# An antibody against an acyl carrier protein

A serine flanked by an aspartate and an isoleucine marks this site on the acyl carrier protein from Acidimicrobiales. In this family, that serine typically holds the phosphopantetheine arm that carries acyl chains. Around it lie acidic residues and hydrophobic helix surfaces.

Target sequence: MSDDTFAWVRAQLAGVLGLPEDDIARGSRLADDLDADSIDLIEVVNKAEVAFGIEIPEDDLYDIESVDEFVQLVDARRTDA

Starting antibody Fv: VH: QVQLVQSEAEVKKPGSSVKVSCKASGGDFNKRKISWVRQAPGQGLEWMGGIRMRSGMTNYAQKFQGRVTITADKSTSTAYMELSSLRSEDTAVYYCARLPTFLDPGSRGDDDYWGQGTLVTVSS VL: DIQMTQSPSSLSASVGDRVTITCRASQSVIFLLNWYQQKPGKAPKLLIYAARNLDSGVPSRFSGSGSGTDFTLTISSLQPEDFATYYCQQSARRPITFGQGTKVEIK

Folding the sequences together gives this model.
Amino acid sequence: MSDDTFAWVRAQLAGVLGLPEDDIARGSRLADDLDADSIDLIEVVNKAEVAFGIEIPEDDLYDIESVDEFVQLVDARRTDA
Amino acid sequence: QVQLVQSEAEVKKPGSSVKVSCKASGGDFNKRKISWVRQAPGQGLEWMGGIRMRSGMTNYAQKFQGRVTITADKSTSTAYMELSSLRSEDTAVYYCARLPTFLDPGSRGDDDYWGQGTLVTVSS
Amino acid sequence: DIQMTQSPSSLSASVGDRVTITCRASQSVIFLLNWYQQKPGKAPKLLIYAARNLDSGVPSRFSGSGSGTDFTLTISSLQPEDFATYYCQQSARRPITFGQGTKVEIK
């Protein structure tokens, strides 16, 4: 589940950001390392909600800084679904 | 300290094009996004589009799709906005700006995240 | 597109007054809302990002609150330098959209 979630998130971030997937690691910081902003993150959140049939609470996004933190959030919602 | 300096005001005829420059100095320009926002006289702010300086990827508001082209030259830390087929209603101040988010917070102290603006006047 | 509606469109107040400006989004923007101050002939200046975070160097009399669709900018004790037009702006979806502005005039 968590490795599957990371692979999916990496692919979506690569598409949204215009980056090669290989540039995206679990430890990558969304803003500082990947040049992502809140619109980019929300776009991936919306895709995840549709793709996995989940709801990601907006308050859980406030402190997300890294790819791994975001993957953990998505994975937690997928596990509960 | 990042500063955004724009090209000088221009007077244009209907049907022509304008290209406004936005040069960044200081900071890590290559890790930033640049938006273009315009303001017609006495009116509010309207986002036109933006560019990721790292990848060159652009996004445009639907209203301007087909008329606006945003580009960047990383070697000179300069973004450009070109608006074609100008009409009188395109008379506005055009700003380049970095619009903050929680992932990319605002200025650090007195840094300017907006250019000074470029007045483009379209008149026959 | 997400429409941002500010209220009031203008107001007059005295130095020392508490001023409240509201911003409503046509759909949820979560907490992804910024507030700007603009004085005549100048570019907008960031005041608040992500609904409630004061930008560096902004006086503490400014504050922001809200989430989802309803947001508030408050000036706790209005100063002469605070007469300006104030804009909210959402960063949740493209196209990025601004409120129509609220003009604050000093009596």

All structures and binding changes here are a model's predictions, not experimental observations. Antibody residues are marked HC (heavy chain) or LC (light chain) and numbered sequentially along each chain; unmarked residues belong to the target. Each round mutates the working design, the best one so far, and its mutations are kept only if they come out ahead.

## The serine helix and its surroundings

Round 1. What follows from L to M at LC position 32 (CDR1) and N to S at LC position 53 (CDR2)?

Result: The pair comes out level in the prediction and is not kept. LC M32 rests against S38 and I42 as the leucine does, suggesting that either hydrophobic side chain fits. Both residues at LC position 53 only graze Y62.

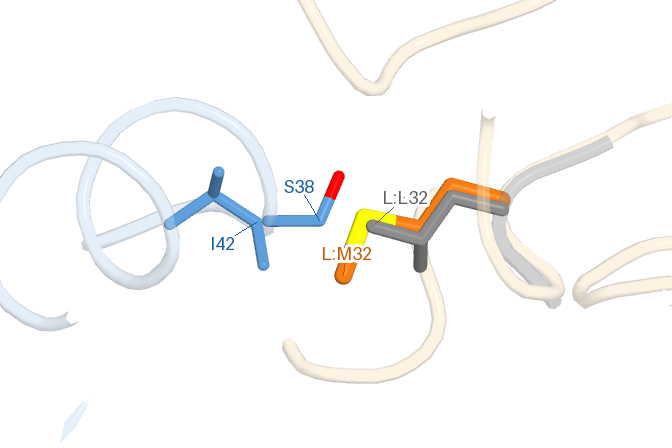
LC L to M at position 32 beside S38 and I42, with the old side chain gray, the new one orange and target residues blue. These views use one predicted model apiece and draw its polar contacts as dashes; the text follows the consensus of the predictions, so the two can differ.

Round 2. How does the design fare with S to D at HC position 55 (CDR2) and F to L at HC position 102 (CDR3)?

Result: It comes out behind in the prediction. HC S55 lies at the edge of L17 and G18, while HC F102 covers S38, L41 and L61. The mutant cannot be placed reliably, so no new contacts explain the setback or assign it to either mutation.

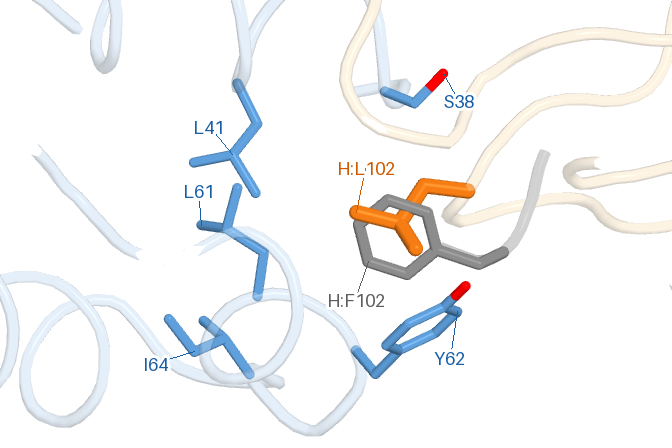
HC F to L at position 102, with S38, L41, L61 and Y62.

Round 3. What about R to N at HC position 52 (CDR2) and A to L at LC position 92 (CDR3)?

Result: The prediction puts this variant behind, with its placement uncertain. HC R52 forms a salt bridge with D40 and a hydrogen bond to the D35 backbone, whereas LC A92 hardly reaches I39 and I42. Asparagine lacks arginine's charge and length, a plausible but unisolated cause.

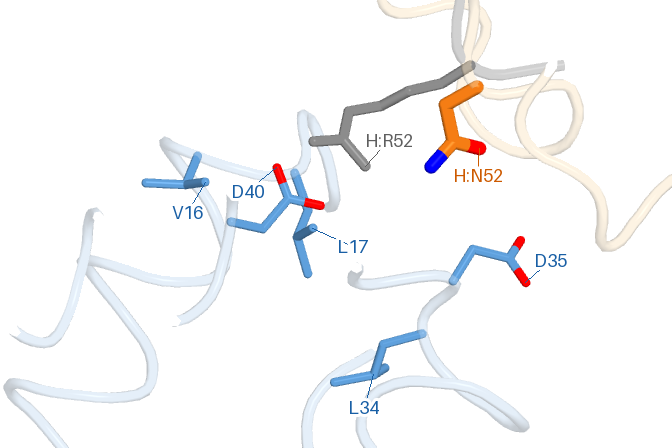
HC R to N at position 52, with L17, D35 and D40.

Round 4. What is the effect of R to N at HC position 54 (CDR2) and L to R at HC position 103 (CDR3)?

Result: The prediction is essentially unchanged, so the working design stays. HC position 54 gives up a salt bridge with D23 and a hydrogen bond to the D33 backbone. HC position 103 trades packing on D37 and L41 for contact with A31 and a salt bridge with E65. Gains and losses may cancel.

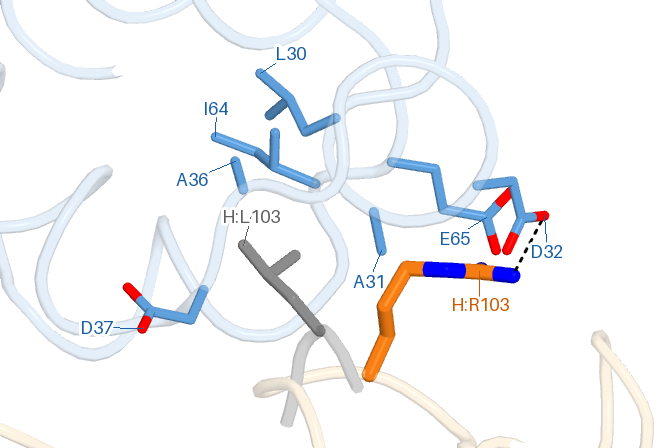
HC L to R at position 103, with A31, D37 and E65.

Round 5. Where do S to A at HC position 55 and F to V at HC position 102 leave the design?

Result: Behind in the prediction, with no dependable pose. Alanine removes a hydroxyl near L17 and G18, and valine has less reach than the ring lying on L41 and L61. Which change matters is unresolved.

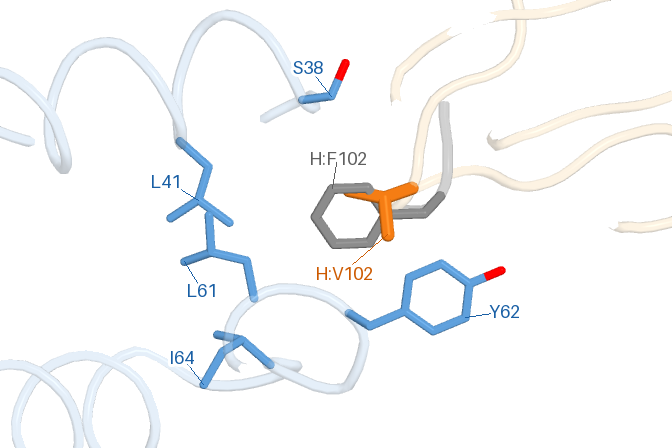
HC F to V at position 102, with S38, L41 and L61.

## HC CDR3 and the aspartate cluster

Round 6. What happens with D to N at HC position 104 and G to S at HC position 109, both in CDR3?

Result: The variant comes out ahead in the prediction and becomes the working design. Neither position touches the target consistently, before or after, though HC L103 gains contact with S38. Removing a negative charge near an acidic target may help, as may a less flexible loop, but direct contacts do not explain the gain.

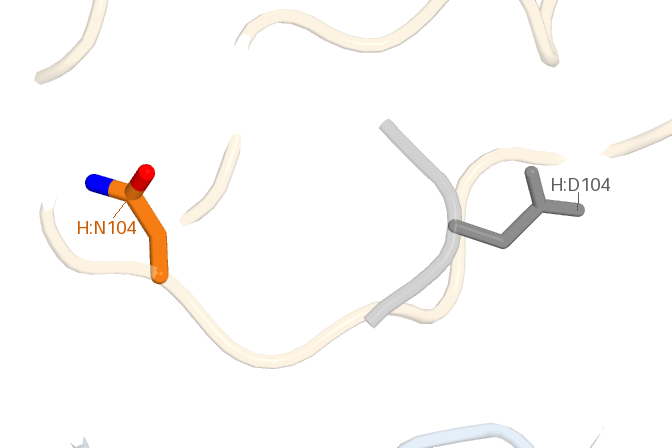
HC D to N at position 104, with the old binder laid onto the new pose and no target residue close enough to draw.

Round 7. How do K to S at HC position 33 (CDR1) and R to Q at LC position 93 (CDR3) perform?

Result: They come out ahead in the prediction, and both are kept. HC K33 forms salt bridges with D37 and D40; serine loses these, retains the backbone hydrogen bond to D35 and adds another bond to it. LC position 93 stays peripheral, near I39, while LC R94 exchanges its salt bridge with E43 for one with D37. With the arginine covering that aspartate, the lysine appears dispensable.

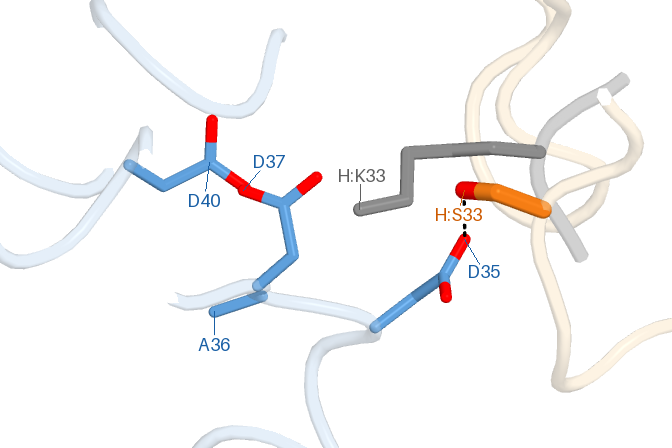
HC K to S at position 33, with D35, D37 and D40.

Round 8. What comes of R to E at HC position 108 (CDR3) and A to V at LC position 92?

Result: This pair moves ahead in the prediction and joins the working design. HC position 108 has no lasting contact either way, and LC V92 still only brushes I39 and I42. Elsewhere, HC T101 gains packing on A31 and A36 and a backbone-to-backbone hydrogen bond with S38, while HC F102 and LC L32 lose their packing on S38. The benefit may come indirectly, from a reseated loop.

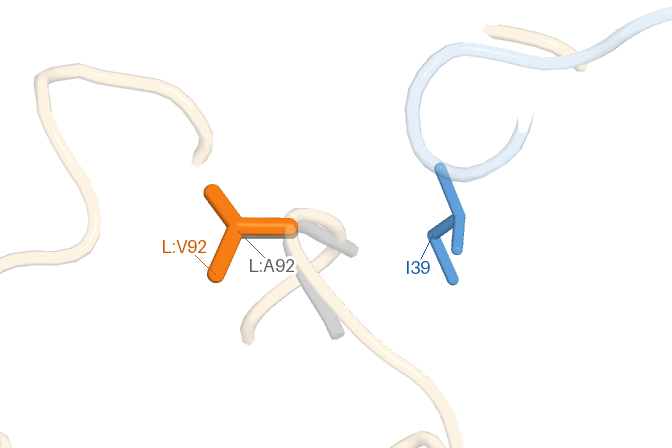
LC A to V at position 92, beside I39.

Round 9. How does the interface respond to R to F at HC position 32 (CDR1) and R to E at HC position 52?

Result: The design falls far behind in the prediction. HC position 32 loses its salt bridge with D32. HC position 52 loses its contacts with L17, D35 and D40, and now holds a negative charge near D37 and D40. Repulsion on top of lost charge pairing is the likely explanation, consistent with round 3.

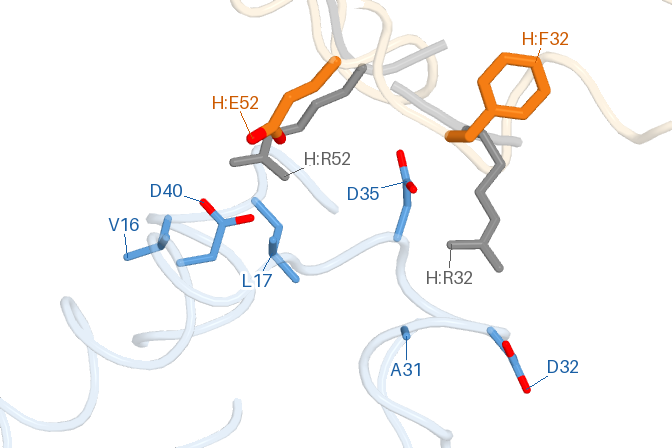
HC R to E at position 52 and R to F at position 32, with D32, D35 and D40.

## The surface from A31 to Y62

Round 10. What do G to R at HC position 106 (CDR3) and S to Y at LC position 91 (CDR3) bring?

Result: The variant lands behind in the prediction. HC R106 reaches Y62 and pairs with D63, where glycine makes no steady contact. LC Y91 keeps the serine's backbone hydrogen bond to S38 and adds packing there. However, HC R32 loses D32, and HC T101 loses A31 and A36, so the added bulk may unsettle existing contacts.

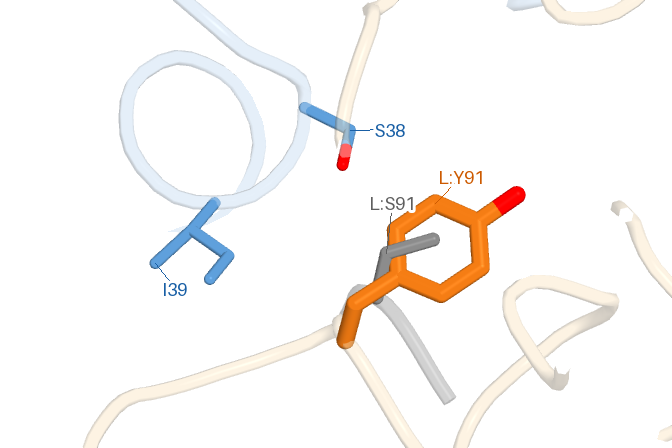
LC S to Y at position 91, with S38 and I39.

Round 11. What is the outcome of F to P at HC position 102 and I to F at LC position 96 (CDR3)?

Result: The prediction places it far behind. HC position 102 now merely skims S38 with either residue, and LC F96 packs on I39 as isoleucine does. HC T101 and HC L103 both lose A36. Proline may distort the loop, or the ring may crowd I39, but these modest contact changes leave the size of the drop unexplained.

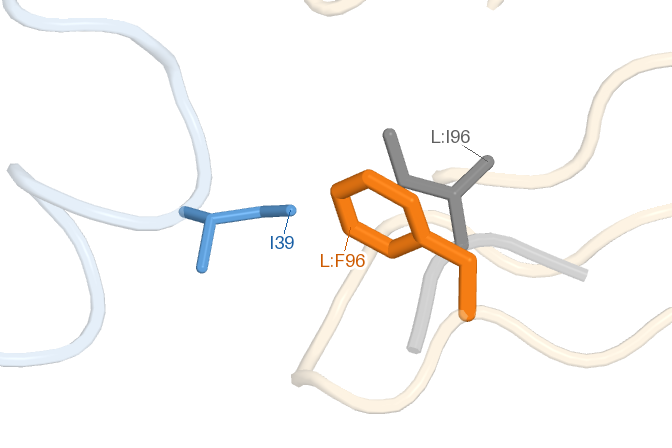
LC I to F at position 96, beside I39.

Round 12. How do S to K at HC position 55 and L to F at HC position 103 compare with the working design?

Result: They finish far behind in the prediction. Lysine keeps contact with G18 but loses the serine's hydrogen bond to the L17 backbone. HC F103 reaches I42 and L61 but leaves A36, and HC S33 loses its backbone bond to D35. The larger residues seem to buy hydrophobic contact at the expense of specific hydrogen bonds.

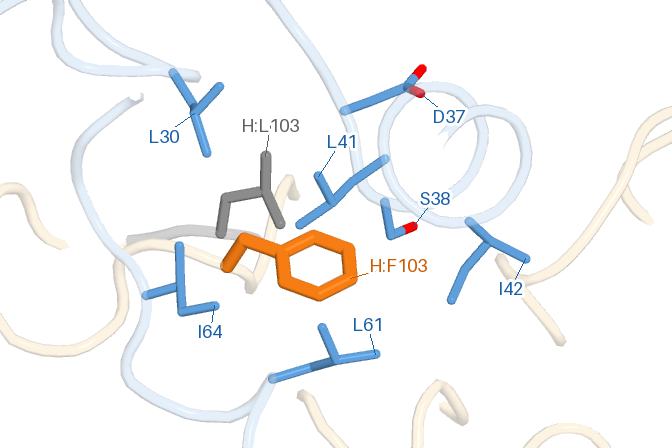
HC L to F at position 103, with D37, S38, L41, I42 and L61.

Round 13. What happens with F to L at HC position 102 and V to Y at LC position 92?

Result: The pair comes out ahead in the prediction and is carried forward. LC Y92 packs on I42, which valine hardly reaches, and LC L32 regains S38, although HC T101 loses A36. HC position 102 stays marginal to S38. The tyrosine's reach plausibly helps, but is not tested alone. The same leucine appears in round 2, so its effect may depend on its companion mutation and background.

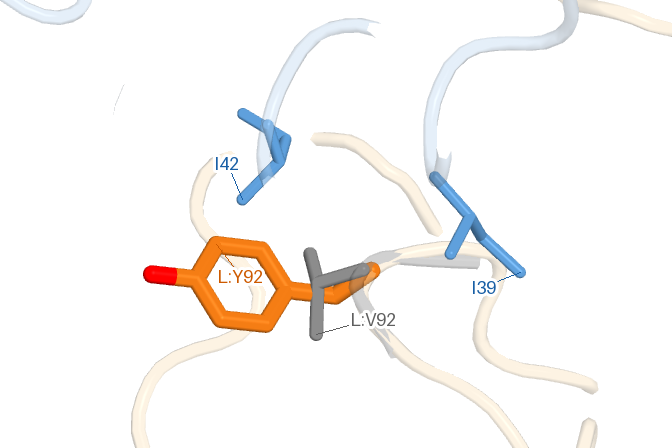
LC V to Y at position 92, with I39 and I42.

Round 14. What follows from T to I at HC position 101 (CDR3) and F to S at LC position 31 (CDR1)?

Result: The variant drops far behind in the prediction. HC I101 keeps A31 but loses the threonine's packing on D37 and backbone bond with S38. LC S31 replaces aromatic packing on L61 and Y62 with hydrogen bonds to E58. HC N104 also loses a hydrogen bond it has by now formed with D32. The new polar contacts apparently cannot repay these losses.

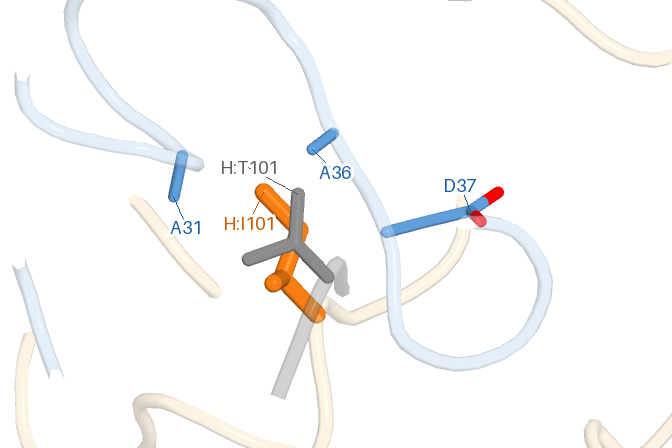
HC T to I at position 101, with A31, A36 and D37.

Round 15. What about L to I at HC position 103 and F to R at LC position 31?

Result: These come out behind in the prediction. Isoleucine preserves leucine's contacts with L30, A36, D37, S38 and L41. LC R31 pairs with D59 and holds Y62, but loses L61. Together with round 14, this hints that the patch prefers a hydrophobic ring, though isoleucine's different branching could also contribute.

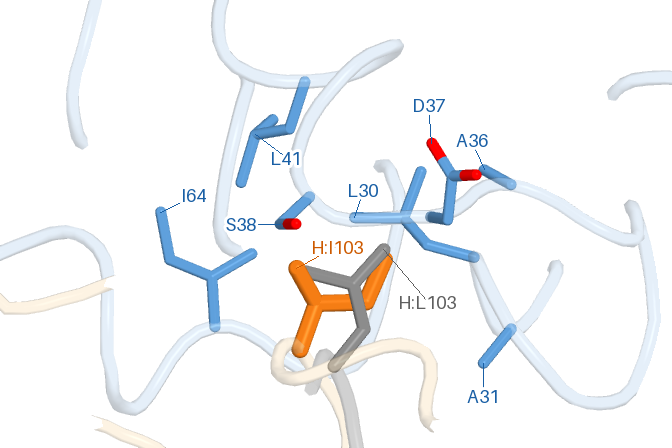
HC L to I at position 103, with L30, A36, D37, S38 and L41.

Round 16. How does L to I at HC position 103 fare alongside S to Y at LC position 91?

Result: The prediction leaves it behind the working design. HC I103 shifts from L30, A36 and D37 toward L61 and Y62, and HC N104 loses D32. LC Y91 adds packing on S38 while keeping the backbone bond. Since isoleucine stays in place in round 15, the tyrosine may be displacing HC CDR3.

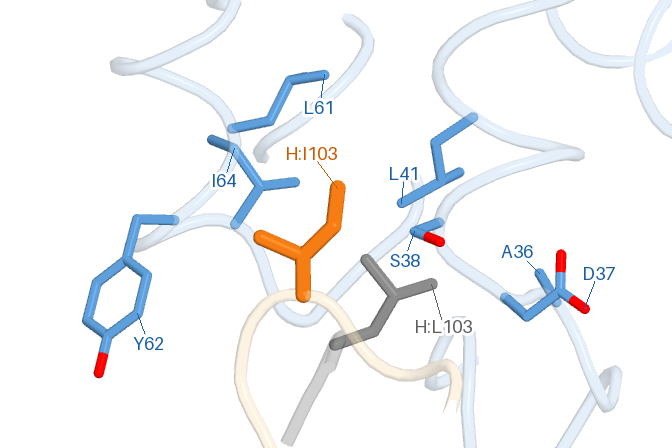
HC L to I at position 103, with A36, D37, L41, L61 and Y62.

## What this target wants from a binder

The best design comes from round 13. It carries HC S33, L102, N104, E108 and S109, plus LC Y92 and Q93, and comes out far ahead of the start in the prediction, with a confidently modelled interface.

Final design: VH: QVQLVQSEAEVKKPGSSVKVSCKASGGDFNKRSISWVRQAPGQGLEWMGGIRMRSGMTNYAQKFQGRVTITADKSTSTAYMELSSLRSEDTAVYYCARLPTLLNPGSESDDDYWGQGTLVTVSS VL: DIQMTQSPSSLSASVGDRVTITCRASQSVIFLLNWYQQKPGKAPKLLIYAARNLDSGVPSRFSGSGSGTDFTLTISSLQPEDFATYYCQQSYQRPITFGQGTKVEIK

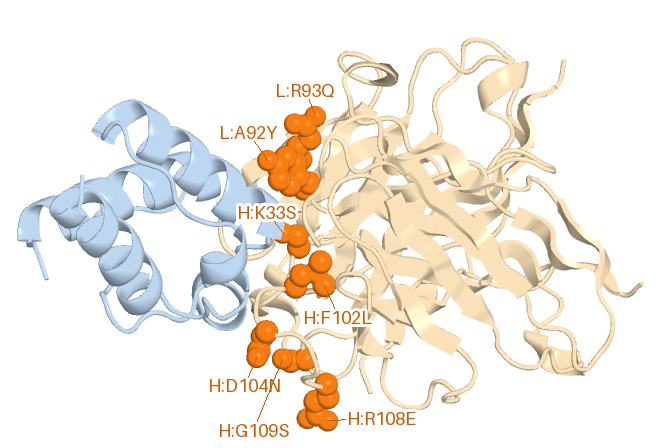
The whole final complex, with the target pale blue, the binder pale orange and side chains that differ from the start as orange spheres.

The predictions favor well-placed arginines facing the aspartates: HC R32 at D32, HC R52 at D40 and LC R94 at D37 and D40. HC R54 pairs with D23 but seems more negotiable. Small polar residues supply hydrogen bonds, HC S33 to D35, HC S55 to the L17 backbone and HC N104 to D32.

Around S38, they favor compact residues, HC T101 and LC S91, bonding through their backbones. Hydrophobic side chains cover the rest: HC L103 from L30 to L41, LC I96 on I39, LC L32 and LC Y92 on I42, and LC F31 on L61 and Y62.

They argue against negative charge at HC position 52, proline at HC position 102, polar replacements for LC F31, and extra bulk at LC positions 91 and 96 or HC positions 55 and 103. Because every mutation is tested in a pair, these preferences remain inferences. Additional salt bridges or packing alone do not ensure better predicted binding, especially when they disturb the contacts around D35 and S38.